# Shaping an antibody against a bacterial SH3 domain-containing protein

A lone arginine stands among the aromatic and acidic residues of this site on a bacterial SH3 domain-containing protein. All structures and binding outcomes here are computed, and none has been checked by experiment.

Target: METKSYLVVQAHTSAYPEPITFEKGAPLVIGEKYEGPEDWDDWFFCDTPGQRGGWVPAQLIEVINGTNARARDDYTAKELNVREGDALLGLKILNGWCWCSNPDSSESGWVPLANLRETCP

Starting antibody Fv: VH: EVQLVESGGGLVQPGGSLRLSCAASGFLIGYHVIHWVRQAPGKGLEWVASIDPYEDDISYADSVKGRFTISADTSKNTAYLQMNSLRAEDTAVYYCARQPPDEPSSPFGGQARSYWGQGTLVTVSS VL: DIQMTQSPSSLSASVGDRVTITCRASQSNEDYLAWYQQKPGKAPKLLIYSADKLQSGVPSRFSGSRSGTDFTLTISSLQPEDFATYYCQQYYDNRWTFGQGTKVEIK

The two are predicted to dock like this:
């Protein structure tokens, strides 16, 4: 897997204290599609038993029938709080977000790719 | 697709009882706040009751407290409004609605959508 | 409970007019305010949530704003399908309250 180095060029603070989190094979109920002005196509609001629901990328949703589905992989909607100037390691890009790790804090989470600038490999 | 479908309305005499149902699809009612709202003919919207099955939180408007009971059956994905001791002023179209999330719009914070059923008419008349 | 005072109770307007409807909360409800459109015989339809966020599928001629406990719904250029009754609603807690409604009629 190829990791990339990023510099945070715009701060990001998580708005959600209980991000949806599930393992591969978890049952999902597919709700409304995200329709916002951002470049975040193909997100659906999903419920999964045991927690309040949240937005899930379509790539992670295996439709069984109607609104019934299951998770294709492990997932968490946890966002990483970052400040301008932080240096991050990016591991994965999904729908305009990057799963990043802050080596100084050992914290990981999603950061909007637009808030990042790739630095020299 | 998110849907709410009310049923159980009809004609009932004063002092009578009815149970309304709100069948949900496209979400799990156990993890959302469900409200009942009524609208008397030619009148505005009046909130009646709410249930948050996740937090075990139930509230009633003063006009119905002690007479109406809201409940949810998560195995049937259905909310209920049991209406007892009905009065002529309870005549209305009854809607169920899903409360939007508290947070502002974002993919991780949720986009708030209020979904309403099409309503069921309750007529309380001698 | 938070009371919502909505004005005007009715107004007459022509297609293309700018229409403004206001609600005042009796105490702070933060940004937990929604605007609904209702046509006769239909359920209310959500237009605006969180005071100024446009619900998906709602035309951009609708907008909302907040100044303290004063909230405004604006229709920038009224269309024939916009003649309806509009309600504001606070949802600061699980005890909702609605404004009394504003009927928008053809002049």
């Amino acid at each position: 897997m190829e990791t990339k180095s990023y510099l945070v060029v715009q701060a990001h603070t998580s708005a959600y204290p209980e991000p949806i989190t599930f393992e591969k094979g978890a049952p999902l109920v597919i709700g409304e599609k995200y329709e916002g002005p951002e470049d975040w196509d193909d997100w659906f609001f999903c419920d999964t038993p045991g927690q309040r629901g949240g937005w899930v990328p379509a790539q992670l949703i295996e439709v069984i029938n109607g609104t019934n589905a299951r998770a294709r992989d492990d997932y968490t909607a946890k966002e990483l709080n970052v400040r301008e100037g932080d240096a991050l390691l990016g591991l994965k890009i999904l729908n305009g977000w990057c799963w990043c790790s802050n080596p100084d804090s050992s914290e990981s989470g999603w950061v909007p790719l637009a808030n990042l600038r790739e630095t020299c490999p | 697709e998110v849907q709410l479908v009310e049923s159980g309305g009809g004609l009932v005499q004063p002092g009578g009882s009815l149970r309304l149902s709100c069948a949900a699809s496209g979400f799990l009612i156990g993890y959302h706040v469900i409200h009942w709202v009524r609208q008397a003919p030619g009148k505005g919207l009046e909130w009646v009751a709410s249930i948050d099955p996740y937090e075990d939180d139930i509230s009633y408007a003063d006009s119905v407290k002690g007479r109406f009971t809201i409940s949810a059956d998560t195995s049937k994905n259905t909310a209920y409004l049991q209406m007892n001791s009905l009065r002529a002023e309870d005549t209305a179209v009854y809607y169920c609605a899903r409360q939007p999330p508290d947070e502002p719009s974002s993919p991780f914070g949720g986009q708030a959508r209020s979904y309403w059923g099409q309503g069921t008419l309750v007529t309380v008349s001698s | 409970d938070i009371q919502m005072t909505q004005s005007p109770s009715s107004l007459s307007a022509s297609v293309g007019d700018r229409v403004t409807i206001t609600c005042r909360a009796s105490q702070s409800n933060e940004d937990y305010l929604a605007w609904y459109q209702q046509k006769p015989g239909k359920a209310p339809k959500l237009l605006i949530y969180s005071a100024d966020k446009l619900q998906s599928g709602v035309p951009s001629r609708f907008s909302g704003s907040r100044s303290g406990t004063d909230f405004t719904l604006t229709i920038s250029s009224l269309q024939p399908e916009d003649f309806a009754t509009y309600y504001c609603q606070q949802y600061y807690d699980n005890r909702w309250t609605f404004g009394q409604g504003t009927k928008v009629e053809i002049k």

Numbering is sequential along each chain. Antibody residues are marked VH or VL, and unmarked residues are the target's.

## Round 1

VH Leu28 touches Val29, Asp47 and Pro49, VH Tyr31 follows Pro49 to Arg52, and VH Phe108 sits among Trp43, Ala77, Trp97 and Trp110. What do VH L28V, Y31S and F108Y do?

Predicted binding is much weaker. No reliable pose emerges to reveal which substitution is responsible.

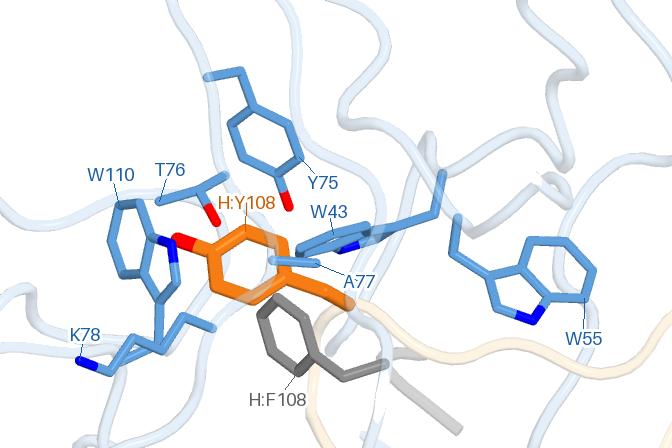
VH F108Y overlaid on the earlier pose near Trp43 and Trp110, with the old side chain gray, the new orange and the target blue. The close-ups each come from a single predicted structure, whose polar contacts are dashed; the text goes by what most predictions agree on, which may be fewer bonds.

## Round 2

What if VH L28A and F108G trim the side chains facing Val29 and the tryptophan cluster?

Predicted affinity decreases sharply. There is again no dependable pose, though lost hydrophobic contact is a plausible cause.

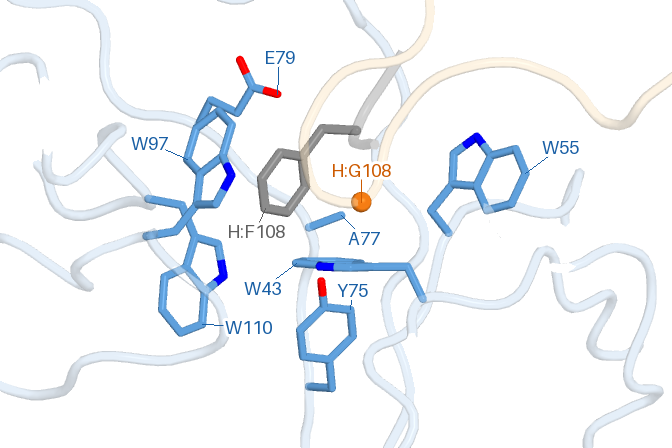
VH F108G overlaid on the earlier pose near Trp43, Trp97 and Trp110.

## Round 3

VH Tyr54, in CDR-H2, rests against Gln51 and Arg52. How does VH Y54R fare alongside L28F and F108A?

The modelled interaction gets much weaker. In a shifted pose, VH Phe28 only grazes Asp47, and VH Ala108 lies by Tyr16, Pro19 and Glu79. VH Arg54 sits near Arg52, so repulsion may compound the lost packing.

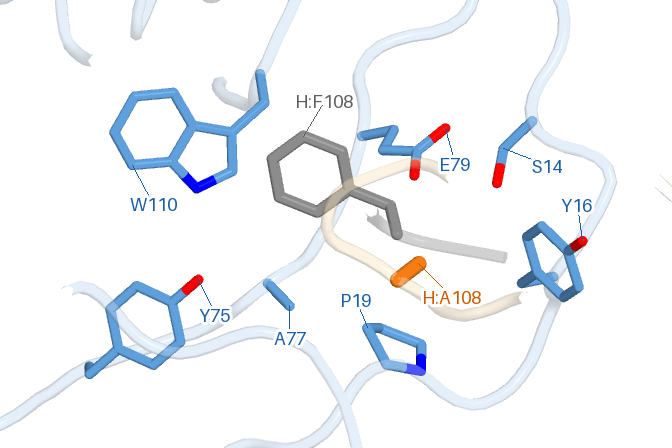
VH F108A with Tyr16, Pro19 and Glu79.

## Round 4

In CDR-H3, VH Pro104 has no stable contact, while VH Phe108 occupies the tryptophan cluster. What follows from VH P104S and F108L?

Predicted affinity increases, and both are carried forward. VH Leu108 meets the same tryptophans and Glu79, while VH Ser104 finds no lasting partner. Leucine may fit better, or losing proline may relax the loop.

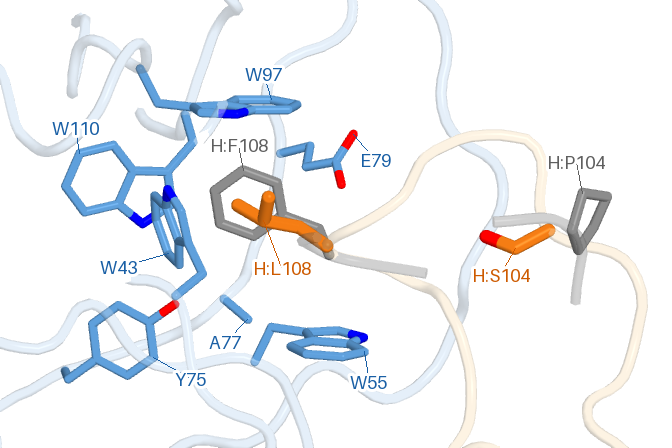
VH F108L and P104S with Trp43, Trp97 and Trp110.

## Round 5

VH Tyr54 leans on Gln51 and Arg52, and VH Ser105 hydrogen-bonds to Ala15's backbone. What do VH Y54F and S105G change?

Predicted binding is about the same, and neither is kept. VH Phe54 preserves the packing and VH Gly105 loses the bond, suggesting that neither hydroxyl matters much here.

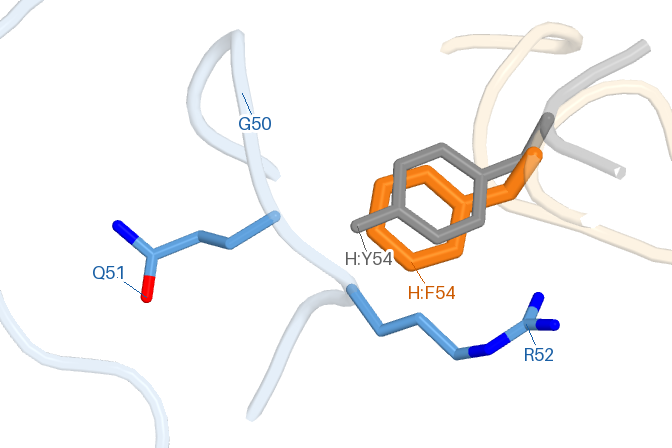
VH Y54F with Gly50, Gln51 and Arg52.

## Round 6

VH Asp102 lacks a steady partner, VH Pro107 touches Trp40, and VH Gly110's backbone bonds to Trp55. What comes of VH D102Y, P107E and G110K?

Predicted affinity holds level, and the best design so far stands. VH Tyr102 stays unengaged. VH Lys110 forms a salt bridge with Glu38, but VH Glu107 brings like charge near that residue, possibly cancelling the benefit.

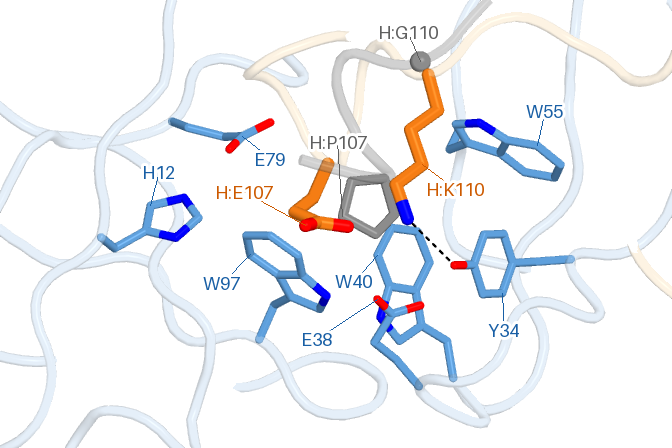
VH P107E and G110K with Glu38, Trp40 and Trp55.

## Round 7

VH Gly109's backbone bonds to Glu79. What if VH G109N accompanies P107E, at the Trp40 contact?

The modelled interaction is essentially unchanged, so neither stays. VH Glu107 touches His12 and Trp97, and VH Asn109 bonds to the backbones of Ile20 and Ala77. These new contacts apparently just offset those surrendered.

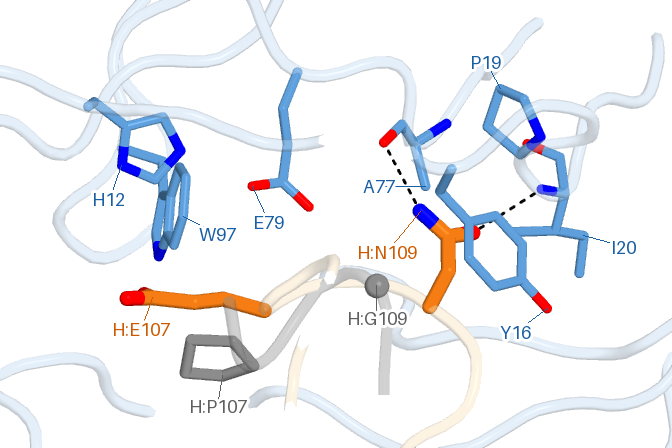
VH P107E and G109N with His12, Ile20, Ala77 and Trp97.

## Round 8

VH Glu103 now has no stable contact, VH Ser105 bonds to Ala15, and VH Pro107 touches Trp40. How do VH E103G, S105L and P107E fare?

Predicted binding is stronger, making this the best design so far. VH Leu105 settles among Trp43, Ala77, Glu79, Trp97 and Trp110, while VH Glu107 touches Trp40. Burying leucine probably helps, and flexible VH Gly103 may let the loop reach the cluster.

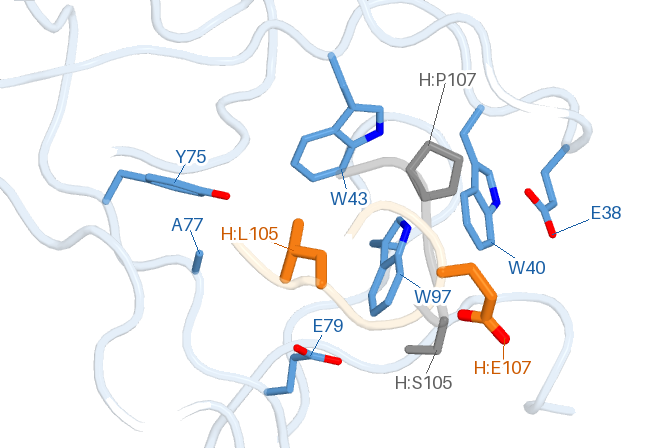
VH S105L and P107E near Trp40, Trp43 and Trp97, with the old binder overlaid on the new pose.

## Round 9

VH Asp52 forms a salt bridge with Arg52, which VH Tyr54 also touches. What do VH D52N and Y54F do?

Predicted affinity decreases steeply, and no trustworthy pose remains. Since VH Y54F is tolerated in round 5, losing the negative charge is the likelier cause.

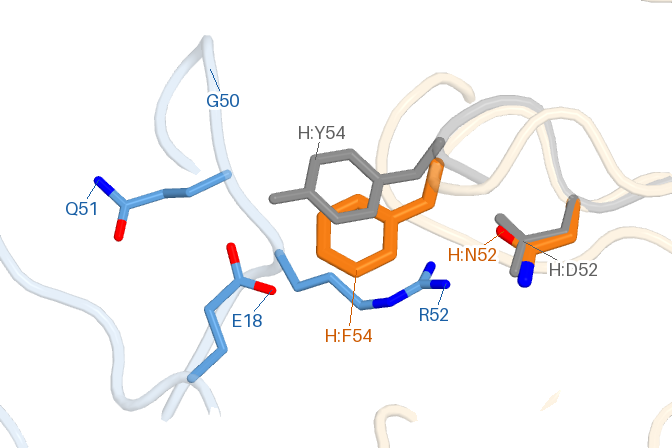
VH Y54F and D52N overlaid on the earlier pose near Gln51 and Arg52.

## Round 10

VH Tyr54 meets Arg52, VH Asp102 touches Tyr16, VH Gly103 skims Trp55, and VH Leu105 fills the cluster. What about VH Y54F, D102N, G103D and L105G?

The set is expected to reduce affinity. VH Phe54 keeps its packing, but VH Asn102 and VH Asp103 disengage, and VH Gly105 merely brushes Ser14. Losing the buried leucine probably contributes.

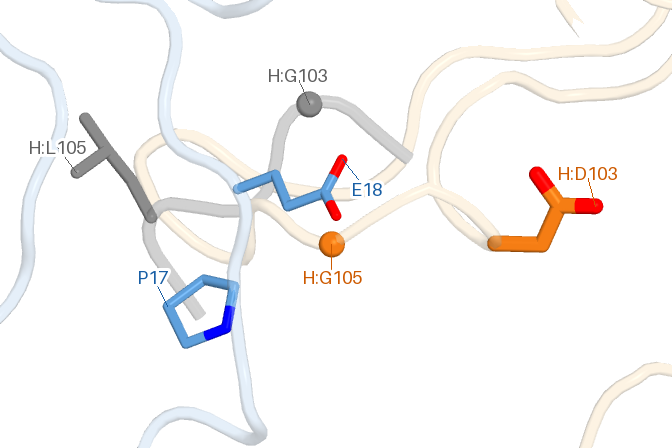
VH L105G and G103D near Pro17 and Glu18, with the old binder overlaid on the new pose.

## Round 11

VH Tyr31 hydrogen-bonds to Gly50's backbone, and VH Arg98 pairs with Glu32. What follows from VH Y31F and R98Q?

Predicted binding is far weaker. VH Phe31 retains packing without the hydrogen bonds, VH Gln98 loses Glu32, and VL Ser56 no longer bonds to Glu35. Either substitution could be responsible, as each removes a polar anchor.

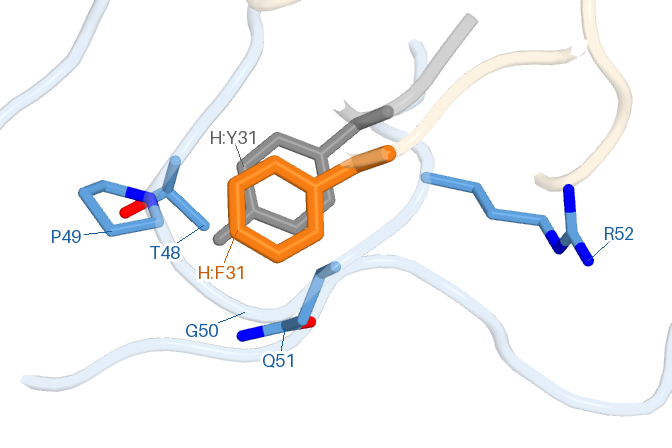
VH Y31F with Pro49, Gly50 and Gln51.

## Round 12

VH Asp102 touches Tyr16, VH Gly109 grazes Trp55, VH Gly110 is now unengaged, and VH Ala112 scarcely reaches Glu32 and Trp55. What do VH D102Y, G109N, G110K and A112L bring?

They are expected to enhance affinity, and all are kept. VH Tyr102 lies against Tyr16, VH Asn109 hydrogen-bonds to Trp55, VH Lys110 pairs with Glu38, and VH Leu112 covers Glu32, Phe45 and Trp55. The first three appear without gain in rounds 6 and 7, so the larger hydrophobic residue at VH 112 or the remodelled loop may make the difference.

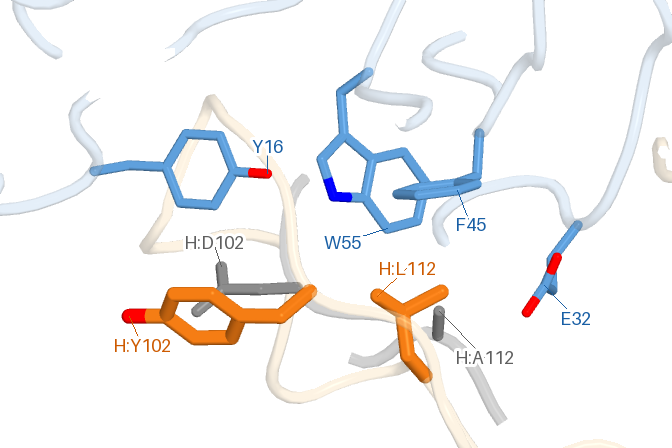
VH D102Y and A112L with Tyr16, Glu32, Phe45 and Trp55.

## Round 13

VH Gly103 skims the surface, while VH Ser104 now hydrogen-bonds to Trp55, Ala77 and Glu79. How do VH G103D and S104E fare?

The modelled interaction gets weaker. Neither new residue holds a contact, probably because larger, acidic side chains suit this close approach to Glu79 poorly.

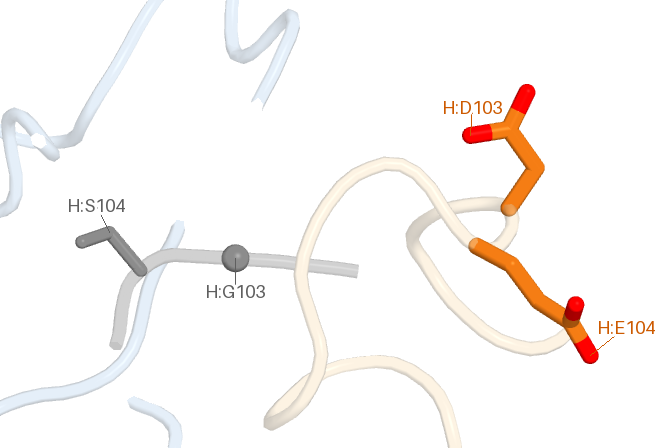
VH S104E and G103D, with the old binder overlaid on the new pose.

## Round 14

VH Tyr31 bonds to Gly50, VH Ser104 to Ala77 and Glu79, and VH Ser106 to Ser14 and Glu79. What comes of VH Y31R, S104L and S106R?

Predicted affinity decreases greatly. VH Arg31 gains a salt bridge with Asp47, but VH Leu104 only touches Ala77, and VH Arg106 keeps just its backbone bond. The new charge pair apparently cannot replace the lost hydroxyl bonds.

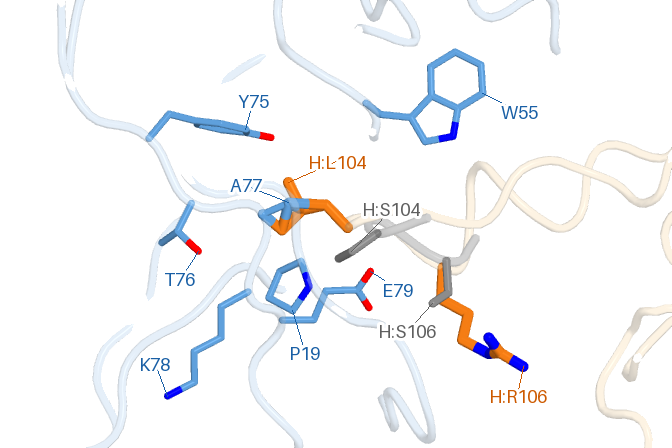
VH S104L and S106R with Trp55, Ala77 and Glu79.

## Round 15

VH Phe27 brushes Val29 and Asp47, VH Ser104 bonds to Ala77 and Glu79, and VH Leu105 sits among the tryptophans. What do VH F27I, S104F and L105I do?

Predicted binding is much weaker. VH Ile27 remains marginal, VH Phe104 lies on Glu18 and Pro19 without hydrogen bonds, and VH Ile105 misses Trp110. Extra bulk and altered branching may unseat the loop.

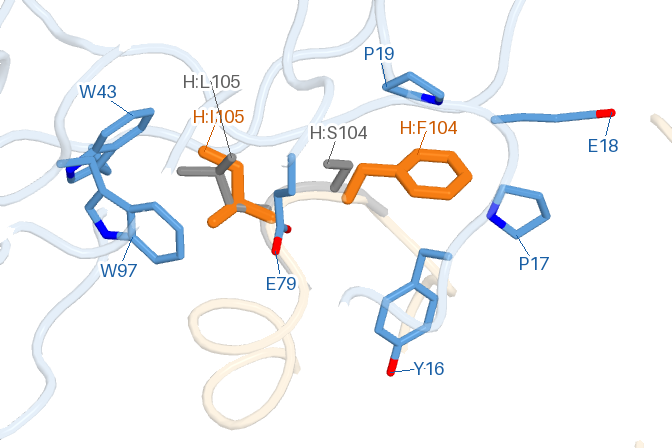
VH S104F and L105I with Glu18, Pro19, Trp43 and Trp97.

## Round 16

VH Leu28 covers Val29 and Asp47 to Pro49, and VH Lys110 pairs with Glu38. What happens with VH L28A and K110I?

The pair is expected to reduce affinity severely. VH Ala28 hardly reaches Val29, VH Ile110 only grazes Tyr34, and VH Tyr31 loses Gly50. Lost packing and the broken salt bridge may both contribute.

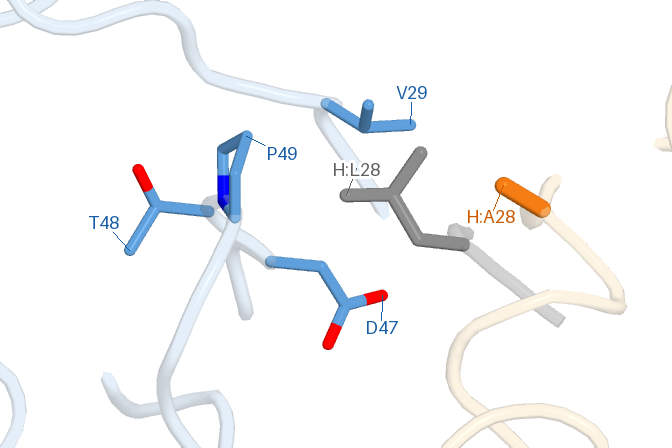
VH L28A with Val29, Asp47, Thr48 and Pro49.

## Round 17

VH Ser104 bonds backbone to backbone with Trp55, VH Glu107 touches Trp40 and Trp97, and VH Asn109 bonds to Trp55. What about VH S104P, E107P and N109G?

The modelled interaction gets far weaker. VH Pro104 touches Tyr16 and Ala77, VH Pro107 disengages, and VH Gly109 only skims Tyr16. Proline lacks both a hydroxyl and a backbone NH, which probably helps undo the bonding at VH 104.

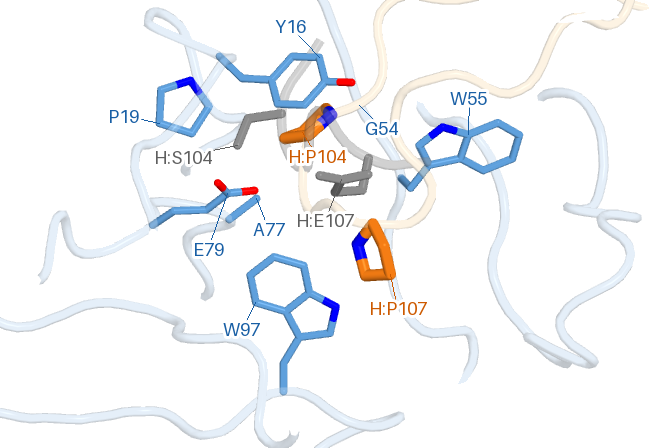
VH S104P and E107P with Tyr16, Trp55, Ala77 and Glu79.

## What the target wants

The best design overall comes from round 12 and carries VH D102Y, E103G, P104S, S105L, P107E, F108L, G109N, G110K and A112L. Its predicted binding is far stronger than the starting design's.

Final design: VH: EVQLVESGGGLVQPGGSLRLSCAASGFLIGYHVIHWVRQAPGKGLEWVASIDPYEDDISYADSVKGRFTISADTSKNTAYLQMNSLRAEDTAVYYCARQPPYGSLSELNKQLRSYWGQGTLVTVSS VL: DIQMTQSPSSLSASVGDRVTITCRASQSNEDYLAWYQQKPGKAPKLLIYSADKLQSGVPSRFSGSRSGTDFTLTISSLQPEDFATYYCQQYYDNRWTFGQGTKVEIK

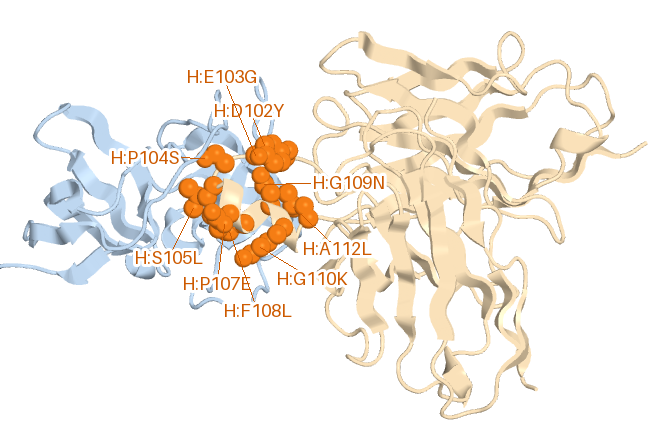
The final complex, with the target pale blue, the binder pale orange and the substituted side chains as orange spheres.

The predictions favor leucines at VH 105 and 108 in the tryptophan cluster, and at VH 112 over Phe45 and Trp55. Nearby they prefer small residues: VH Gly103, and serines at VH 104 and 106 that hydrogen-bond to Glu79. Along the stretch from Asp47 to Arg52, they favor keeping VH Leu28 and VH Tyr31.

They also favor complementary charges, with VH Asp52 facing Arg52, VH Arg98 facing Glu32 and VH Lys110 facing Glu38. Because substitutions come in groups, each preference is an inference. The changes to avoid appear to be breaking those charge pairs, placing positive charge beside Arg52, stripping side chains from the tryptophan cluster, and putting bulky, acidic or proline residues at VH 104.